# Antibody design against a peptidase inhibitor family I36 protein from *Streptomyces*

Target: MTESTLKMRFGRSVLSVAAAVCISLTMAGTANAAEDDGKLEDTEFGLYYNSNNAGCVFDIWVGDADFRDNYFKSPSILLNCSGIGRLVDNDAASYWNRSHGTFYVFTGYKGGGLEGSIPAGYSGNASPNYKNALSSAGNKTMRDIWKP

Starting design, heavy then light, each chain numbered from its own first residue: VH: DVQLQESGPSLVKPSQTLSLTCSVTGDSVALRKWSWIRKFPGNRLEYMGYVNYEGNTYYNPSLKSRISITRDTSKNQYYLDLNSVTTEDTATYYCANKNLAYWGQGTLVTVSA VL: DIVLTQSPATLSVTPGNSVSLSCRASQSVGSSLHWYQQKSHESPRLLIKFYSILESGIPSRFSGSGSGTDFTLSINSVETEDFGMYFCQQDLTKPVTFGGGTKLEIK

Modelled complex:
């Protein structure tokens, strides 16, 4: 059974939180957020090991074609987050798109398999066809390169 | 069973370009991120940089604009070019995946007149 | 750059005894501290990732512990194949950096 979308809608308070975060980050806009450091910063897309944005996060800027060379990380010794040191491939359960554009997720490598899309600012749990099954993700530019 | 093998000259003259090849078997260069690392005399290791599946690169700032990492996915190879070498670039050079879990055997490159 | 300081520089041990190797980071590296072994004429081999997670195929006599700045690699009952160089490595903060190494040698 193919799931054609991963679109999740936040409840009634998403817009107010997103606006506050955006204002803060425009003041620091000359410094880019660091990807693959276990922190989901503004302008990044995140995949979490556990549902409900829990556990370790894999954070990326523009995309990653193959999750088999990426590990879930924690930036803090006080939080040995669930999933630390596991490969991201086929092991993510939830997402949060803190970037400013749509992010695309895939069950195959380099944009293969089932494709889902996640609008800017959205977060949620992966549906059954995508939970623990994602192998690549990318913004529109990366998706267009993979799927011409 | 992933294997990486460095190849290239063992002796390079100062001011020339050091060029190395990493040949990969058991995995696809097109689908992963691949690194170069070097080990100086005296056992100091330096991470040099990586190339990703799109051909985009990250380089250690210590190498400035001297370094270039490229790939040829049709040959399943990726490459290191290090420009304007000096005797301080004498080292054993390793290719590896980005996570540094799989390493080649290393190749010693000596820079001398 | 994050500096990783390994001590001691050289550690002499009789096979069968246990040892501990230290790696200290100049600032916190979170959990992103990894350990490598390099024997003479060989490439580095990943032993432990994320300071305490044993890589597949590595003997259980190896273990790791630590915190954001102070990390320890322990070898219980050293075997003759364990002699060589040991390096710590961090990849939380770019650039990726390595420690200066500890040489484990036969007493």
């Amino acid at each position: 059974m193919t799931e054609s979308t991963l679109k999740m809608r936040f409840g009634r308070s998403v817009l107010s939180v997103a606006a506050a975060v955006c204002i803060s980050l425009t003041m620091a806009g000359t410094a880019n957020a660091a990807e693959d450091d276990g922190k989901l910063e503004d302008t990044e897309f995140g995949l979490y090991y556990n549902s409900n944005n829990a556990g370790c996060v894999f954070d990326i800027w523009v995309g990653d074609a193959d999750f088999r060379d990426n590990y879930f990380k924690s930036p803090s010794i006080l939080l040995n987050c669930s999933g630390i040191g596991r490969l991201v491939d086929n092991d993510a359960a939830s997402y949060w798109n803190r970037s400013h554009g749509t992010f695309y997720v895939f069950t195959g490598y380099k944009g293969g398999g089932l494709e889902g899309s996640i609008p800017a600012g959205y977060s949620g749990n992966a549906s059954p066809n995508y939970k623990n099954a994602l192998s690549s993700a990318g913004n529109k530019t990366m998706r267009d390169i993979w799927k011409p | 069973d992933v294997q990486l093998q460095e190849s290239g000259p063992s002796l390079v003259k100062p001011s020339q370009t050091l060029s190395l090849t990493c040949s990969v078997t058991g995995d696809s260069v097109a689908l992963r991120k691949w690194s170069w690392i070097r080990k100086f005399p005296g056992n100091r290791l330096e991470y040099m940089g990586y190339v990703n599946y799109e051909g985009n690169t990250y380089y250690n700032p210590s190498l400035k604009s001297r370094i270039s990492i490229t790939r040829d996915t049709s040959k399943n190879q990726y490459y290191l070019d290090l420009n304007s070498v000096t005797t301080e670039d004498t080292a054993t050079y390793y290719c590896a995946n980005k996570n540094l879990a799989y390493w080649g055997q290393g190749t010693l490159v000596t820079v001398s007149a | 750059d994050i500096v990783l300081t390994q001590s001691p520089a050289t550690l002499s041990v009789t096979p069968g005894n246990s040892v501990s190797l230290s790696c200290r980071a100049s600032q916190s590296v979170g959990s992103s501290l990894h350990w490598y072994q390099q024997k003479s004429h060989e490439s580095p081999r990943l032993l432990i990732k994320f300071y305490s997670i044993l890589e597949s195929g590595i003997p259980s006599r190896f273990s790791g512990s630590g915190s954001g700045t102070d990390f320890t690699l322990s070898i219980n009952s050293v075997e003759t194949e364990d002699f060589g160089m040991y390096f710590c490595q961090q990849d939380l903060t770019k650039p990726v950096t390595f420690g200066g190494g500890t040489k484990l040698e036969i007493k």

Every structure and every verdict below was computed, the verdicts coming from a predicted interface score and not from a binding measurement.

## 1. Heavy Tyr53 to Phe, heavy Glu54 to Asn, light Leu92 to Arg

The mutant with these three replacements scored above the starting design and became the baseline. Heavy Tyr53, in CDR-H2, had used its side chain to hydrogen-bond to the backbone of the target's Gly63 and Asp64. Phe53 gave that up and lay against Gly63, Asp64 and Met142, while Asn54 next door also settled on Met142. In CDR-L3, light Leu92 had rested on Asp37 and Pro75; Arg92 instead packed on Lys39, despite the like charges, and hydrogen-bonded to the backbone of Ser74. Phenylalanine probably suits the nonpolar Met142, but the pose also shifted, so the gain belongs to the set.

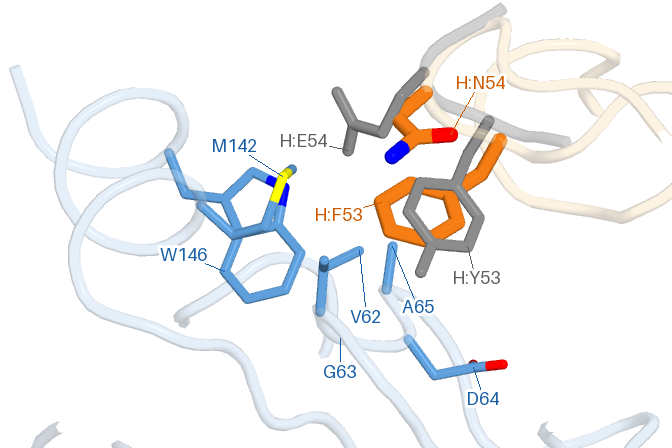
Heavy Tyr53 to Phe and Glu54 to Asn, with the old side chains in gray, the new ones in orange and target residues Val62, Gly63, Asp64, Ala65, Met142 and Trp146 in blue; the old binder is laid onto the new pose. Only one of the repeated predictions is pictured each time, with dashes for its possible hydrogen bonds; the description keeps to bonds found in a majority of the models.

## 2. Heavy Asn56 to Glu, heavy Thr57 to Tyr, light Lys49 to Asn

This mutant came out far behind in the prediction, and the baseline stayed as it was. Before the change, heavy Asn56 in CDR-H2 only grazed the target's Trp61, and neighboring Thr57 had no lasting contact. Light Lys49, a framework residue beside CDR-L2, lay against Tyr71. The model could not place the mutant reliably on the target, so there are no new contacts to read, and the cause can't be assigned to any one replacement.

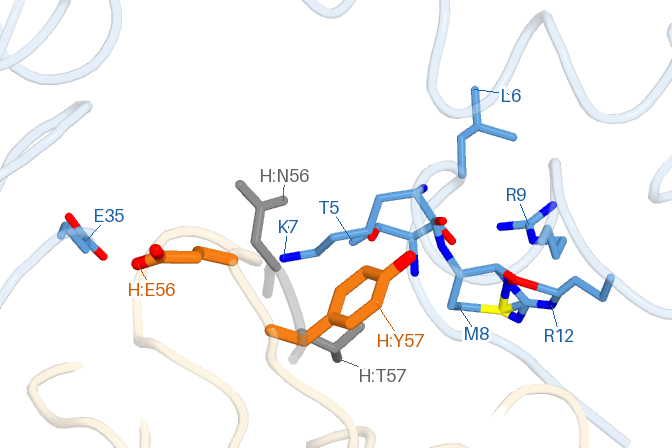
Heavy Asn56 to Glu and Thr57 to Tyr, with the variant laid onto the earlier design's pose and target residues Thr5, Leu6, Lys7, Met8, Arg9, Arg12 and Glu35 drawn.

## 3. Heavy Ala30 to Asp, light Ser31 to Ala

With both replacements in place, the mutant scored above the baseline and took its place. Heavy Ala30, in CDR-H1, had touched nothing on the target, whereas Asp30 formed a salt bridge with Lys110. Light Ser31, in CDR-L1, had packed on Ile84; Ala31 kept that contact and added Leu79. Heavy Leu31 also gained contact with Asp66, although heavy Lys33 lost its salt bridge with Asp64 and light Tyr51 came away from Asn80. The likeliest help was a negative charge opposite a lysine, though the two replacements were never separated.

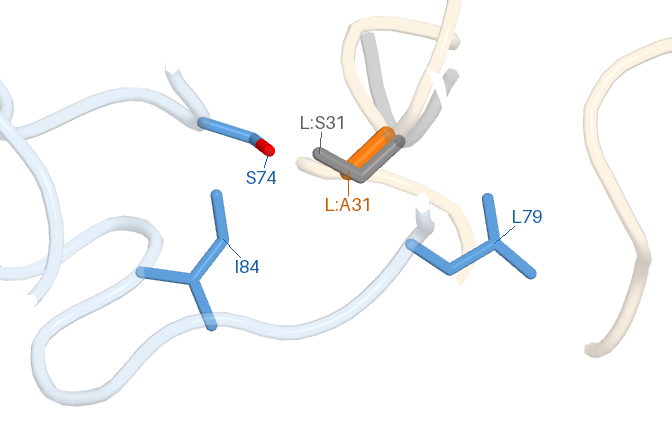
Light Ser31 to Ala, with target residues Ser74, Leu79 and Ile84 drawn.

## 4. Heavy Arg32 to His, light Arg92 to Tyr

The double mutant scored below the baseline, which was kept. Heavy Arg32, in CDR-H1, had formed salt bridges with the target's Asp66 and Asp69. His32 still lay against both but bridged neither, perhaps because histidine is mostly uncharged at neutral pH. Light Arg92 had hydrogen-bonded to the backbone of Asp37 and Ser74 and packed on Lys39; Tyr92 was left with packing on Pro75. Light Ala31 lost Ile84 as the pose shifted, so the drop can't be pinned on one position.

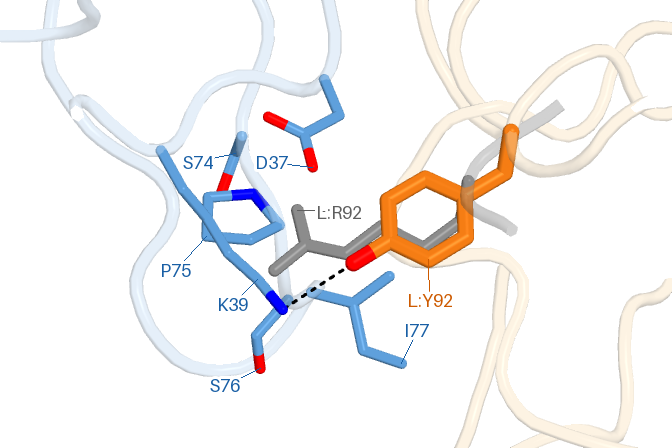
Light Arg92 to Tyr, with target residues Asp37, Lys39, Ser74, Pro75, Ser76 and Ile77 drawn.

## 5. Light Ser28 to Trp, light Ile53 to Val, light Arg92 to Leu

Far below the baseline is where this light-chain mutant scored, so nothing was carried forward. Ser28, in CDR-L1, had packed on the target's Ile77, and Trp28 moved to Ser76. Ile53, in CDR-L2, had packed on Ile84, a contact that the shorter Val53 did not keep. Leu92 held on to none of the contacts of Arg92, plausibly because leucine cannot hydrogen-bond through its side chain. The pose shifted too, and the three effects can't be told apart.

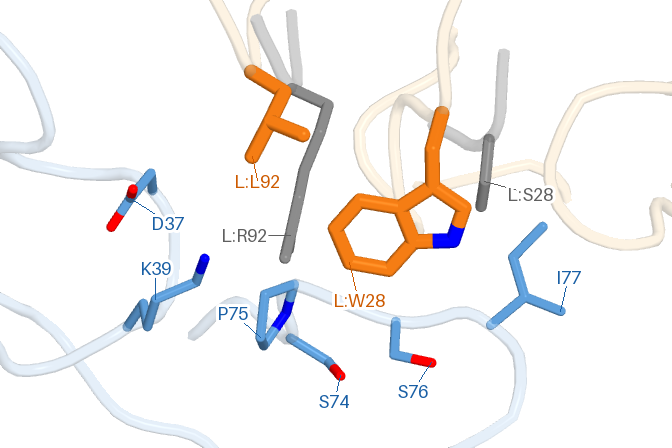
Light Arg92 to Leu and Ser28 to Trp, with target residues Asp37, Lys39, Ser74, Pro75, Ser76 and Ile77 drawn.

## 6. Heavy Val29 to Ile, heavy Lys98 to Asn, heavy Ala101 to Leu

The triple mutant came out ahead in the prediction and became the new baseline. Heavy Lys98, in CDR-H3, had held a salt bridge with the target's Asp36 while sitting near the like-charged Lys73. Asn98 turned to Asp69 instead, packing on it and hydrogen-bonding to both its side chain and its backbone. Losing the repulsion from Lys73 may have helped. Position 29 in CDR-H1 and position 101 in CDR-H3 touched nothing on the target before or after, so the contacts don't show whether Ile29 or Leu101 contributed.

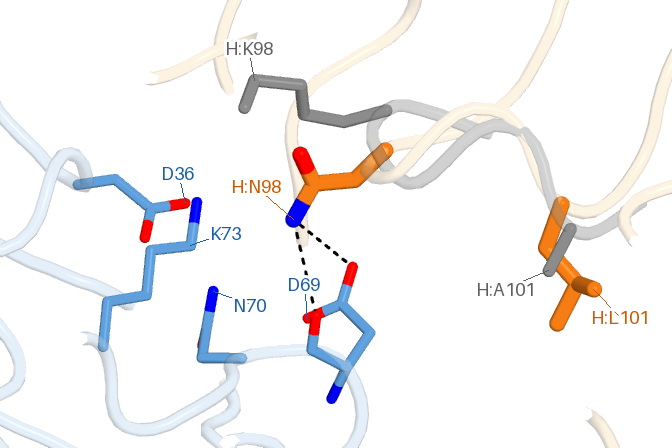
Heavy Lys98 to Asn and Ala101 to Leu, with target residues Asp36, Asp69, Asn70 and Lys73 drawn.

## 7. Heavy Tyr58 to Thr, heavy Tyr59 to Arg, light Phe50 to Leu

Here the prediction put the mutant far behind, and the baseline stood. Heavy Tyr58 and Tyr59, at the end of CDR-H2, had made no steady contact with the target. Light Phe50, in CDR-L2, had covered Tyr71, Lys73, Ile84 and Gly85. Leucine offers no aromatic ring for that surface, which may matter, but the mutant had no dependable placement on the target, so the new contacts are unknown and the blame stays shared.

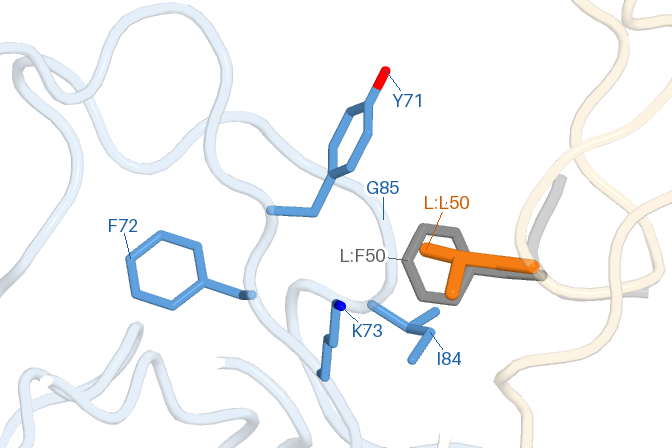
Light Phe50 to Leu, with the variant laid onto the earlier design's pose and target residues Tyr71, Phe72, Lys73, Ile84 and Gly85 drawn.

## 8. Heavy Asp30 to Ser, heavy Asn56 to Ser, light Arg92 to Lys

This mutant scored far below the baseline, which did not change. Heavy Asp30 had bridged to the target's Lys110, and an uncharged serine cannot do that. Heavy Asn56 had only skimmed Trp61 and Val62. Light Arg92 had packed on Lys39 and hydrogen-bonded to the backbone of Ser74; lysine keeps the charge but not the shape. Since the model settled on no trustworthy pose, the loss of the salt bridge is a reasonable suspect and no more.

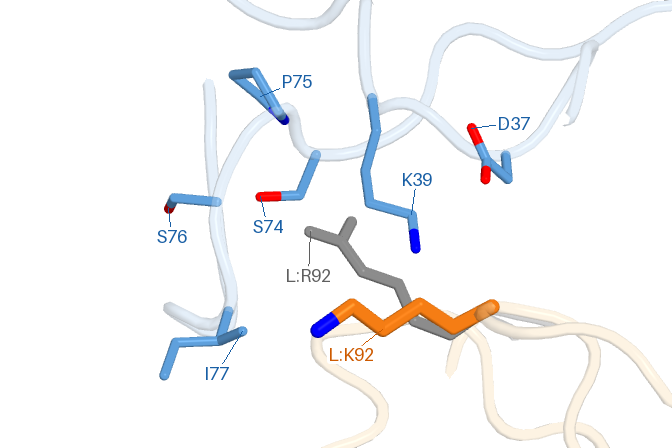
Light Arg92 to Lys, with the variant laid onto the earlier design's pose and target residues Asp37, Lys39, Ser74, Pro75, Ser76 and Ile77 drawn.

## 9. Heavy Ile29 to Val, heavy Asn56 to Asp, light Arg92 to Tyr

Again the mutant came out far behind, leaving the baseline in place. Heavy Val29 touched nothing on the target, just like Ile29, and Asp56 lost the faint contact Asn56 had with Trp61 and Val62. Light Tyr92 still packed on Lys39, now with a hydrogen bond from its own backbone, but its side chain no longer bonded to the backbone of Ser74. The whole pose was different, and these local changes look too small to explain so large a drop.

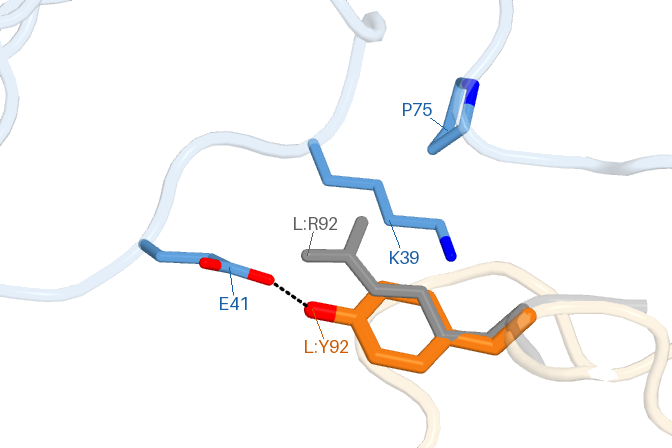
Light Arg92 to Tyr, with the old binder laid onto the new pose and target residues Lys39, Glu41 and Pro75 drawn.

## 10. Heavy Thr57 to His, heavy Tyr58 to Phe, light Arg92 to Val

The prediction placed this mutant behind the baseline, which was retained. Neither heavy-chain position touched the target before or after. Light Val92 merely grazed Asp37, having lost the packing on Lys39 and the hydrogen bond to the backbone of Ser74, as might be expected of a small nonpolar side chain. Heavy Asn99 also exchanged its hydrogen bond to the backbone of Asp69 for one to Tyr71.

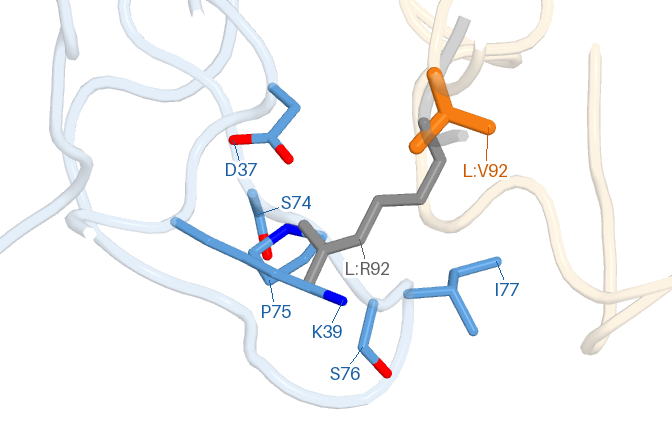
Light Arg92 to Val, with target residues Asp37, Lys39, Ser74, Pro75, Ser76 and Ile77 drawn.

## 11. Heavy Asn99 to Pro, light Gly30 to Tyr, light Thr93 to Asn

The score fell far below the baseline, so none of the three was kept. Heavy Asn99, in CDR-H3, had hydrogen-bonded to the backbone of the target's Asp69 and packed on Tyr71. Pro99, whose side chain cannot hydrogen-bond, packed on Leu79 instead, and neighboring Asn98 lost all its contacts with Asp69. Light Tyr30 made no steady contact, and light Asn93 did little more than Thr93 had. The pose shifted, so the CDR-H3 losses are only the most visible part.

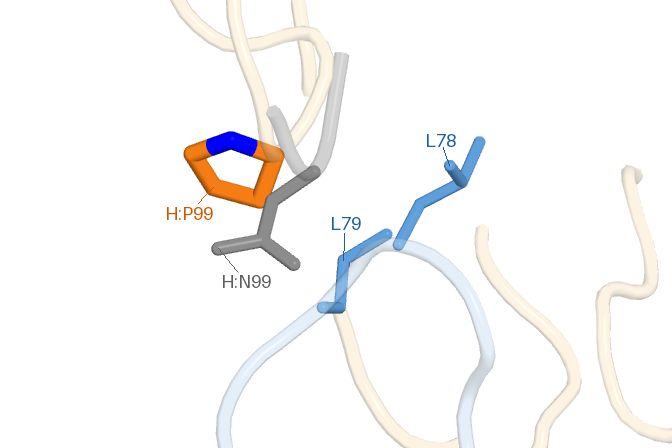
Heavy Asn99 to Pro, with the old binder laid onto the new pose and target residues Leu78 and Leu79 drawn.

## 12. Heavy Phe53 to Leu, heavy Tyr58 to His, light Ser28 to Phe

This mutant scored below the baseline, and the baseline was kept. Heavy Leu53 stayed on Gly63, Asp64, Ala65 and Met142 but lost the target's Trp146, perhaps for want of an aromatic ring. His58 touched nothing, as before, and light Phe28 still packed on Ile77. Elsewhere, heavy Asn54 moved from Met142 to Val62, and Asn98 lost its hydrogen bond to the side chain of Asp69.

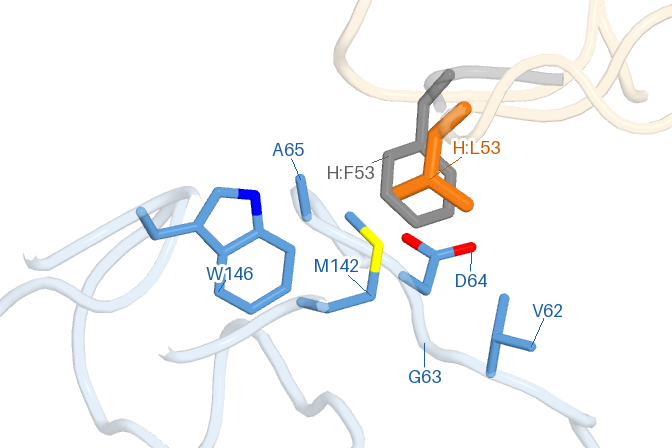
Heavy Phe53 to Leu, with target residues Val62, Gly63, Asp64, Ala65, Met142 and Trp146 drawn.

## 13. Heavy Asn98 to Ser, light Asp91 to Lys

Behind the baseline once more, this double mutant was set aside. Heavy Ser98 kept a hydrogen bond to the side chain of the target's Asp69 but lost the one to its backbone, along with the packing. Light Asp91, in CDR-L3, had formed a salt bridge with Lys73; Lys91 put two positive charges near each other, which probably hurt. How much each replacement cost is unresolved.

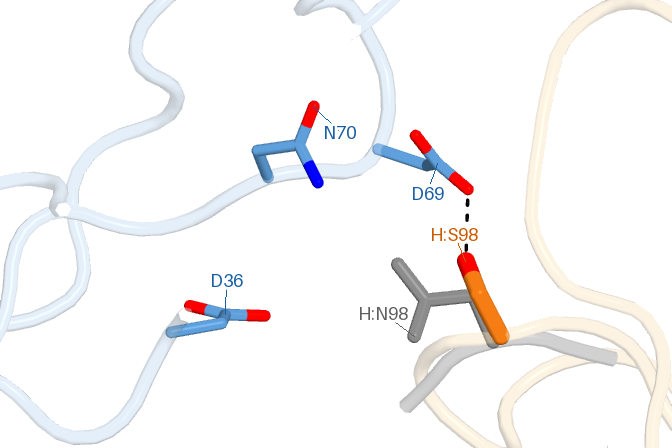
Heavy Asn98 to Ser, with target residues Asp36, Asp69 and Asn70 drawn.

## 14. Heavy Phe53 to Leu, heavy Tyr58 to Glu, light Tyr51 to Asn

The mutant was predicted to be far worse than the baseline, which remained. Its pose was different: heavy Leu53 lost every contact Phe53 had made, and light Asn51, in CDR-L2, no longer reached the target's Leu79. Heavy Glu58 touched nothing, as Tyr58 had. The contacts show that the interface moved, but not which replacement moved it.

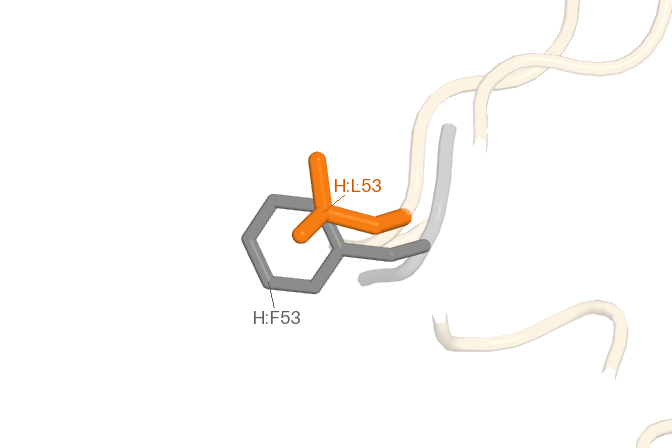
Heavy Phe53 to Leu, with the old binder laid onto the new pose and no target residue close enough to be drawn.

## 15. Heavy Asp30 to Ser, heavy Asn99 to Ile, light Gly30 to Glu

A large drop below the baseline ruled this mutant out. Heavy Ser30 scarcely met the target's Lys110, where Asp30 had formed a salt bridge. Ile99 packed on Asp69 and Tyr71 but, being nonpolar, could not replace the hydrogen bond to the backbone of Asp69. Light Glu30 actually gained contacts, packing on Ser76 and Ile77 and hydrogen-bonding to the backbone of Ile77. The lost polar contacts may have outweighed these.

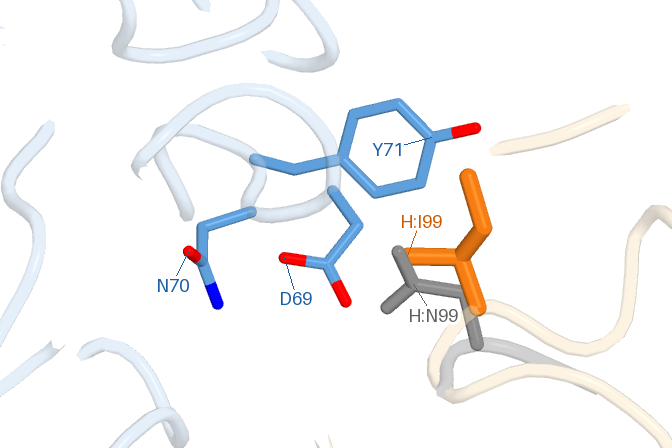
Heavy Asn99 to Ile, with target residues Asp69, Asn70 and Tyr71 drawn.

## 16. Heavy Tyr50 to Asn, heavy Phe53 to Leu, heavy Tyr59 to Arg

This CDR-H2 mutant scored below the baseline and was not adopted. Asn50 lost a glancing contact with the target's Glu35, and Arg59 touched nothing, like Tyr59 before it. Leu53 kept Gly63, Asp64, Ala65 and Met142 but again missed Trp146, consistent with a smaller, non-aromatic side chain. Heavy Leu31 also left Asp66, and Asn99 swapped its bond to the backbone of Asp69 for one to Tyr71.

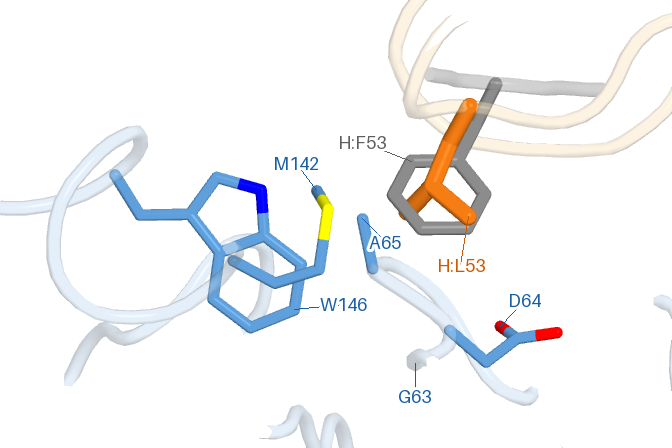
Heavy Phe53 to Leu, with target residues Gly63, Asp64, Ala65, Met142 and Trp146 drawn.

## The best design

The best design was the mutant from trial 6, which scored far above the start, though its modelled interface is only moderately confident: VH: DVQLQESGPSLVKPSQTLSLTCSVTGDSIDLRKWSWIRKFPGNRLEYMGYVNFNGNTYYNPSLKSRISITRDTSKNQYYLDLNSVTTEDTATYYCANNNLLYWGQGTLVTVSA VL: DIVLTQSPATLSVTPGNSVSLSCRASQSVGASLHWYQQKSHESPRLLIKFYSILESGIPSRFSGSGSGTDFTLSINSVETEDFGMYFCQQDRTKPVTFGGGTKLEIK

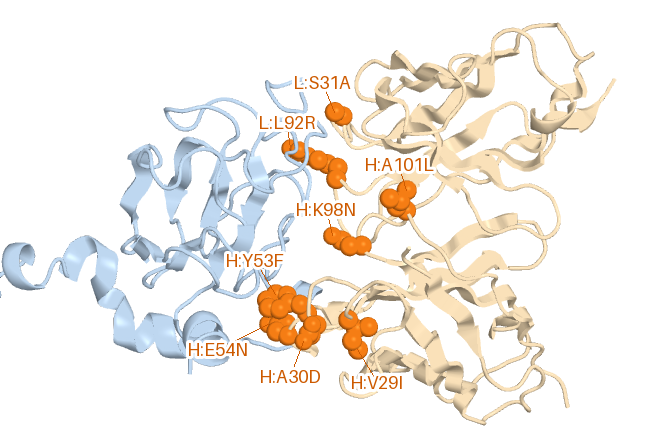
The whole final complex, with the target in pale blue, the binder in pale orange and the side chains that differ from the start as orange spheres.

## What this target wants from a binder

The predictions favor matching charges across a mixed surface. On the heavy chain, positions 32 and 33 face acidic residues (Glu35, Asp66, Asp69) and suit positive side chains, while position 30 suits an aspartate opposite Lys110; both mutants with Ser30 fell far behind. Position 53 favors phenylalanine against Met142 and Trp146, since all three mutants with Leu53 lost ground. Positions 98 and 99 favor asparagines that hydrogen-bond around Asp69; serine at 98, and proline or isoleucine at 99, came with lower scores.

On the light chain, Asp91 pairs with Lys73, so a lysine there is best avoided. Phe50 covers a patch around Tyr71 and Ile84, and Ala31 sits on Leu79 and Ile84. Arg92 is the preferred choice despite lying near Lys39: tyrosine, leucine, lysine and valine all appeared in mutants that scored lower.

Every mutant combined at least two replacements, so these are leanings, not isolated effects. Even positions that touch nothing, such as heavy 58 and 59, can't be called free to change, because they were only altered alongside others.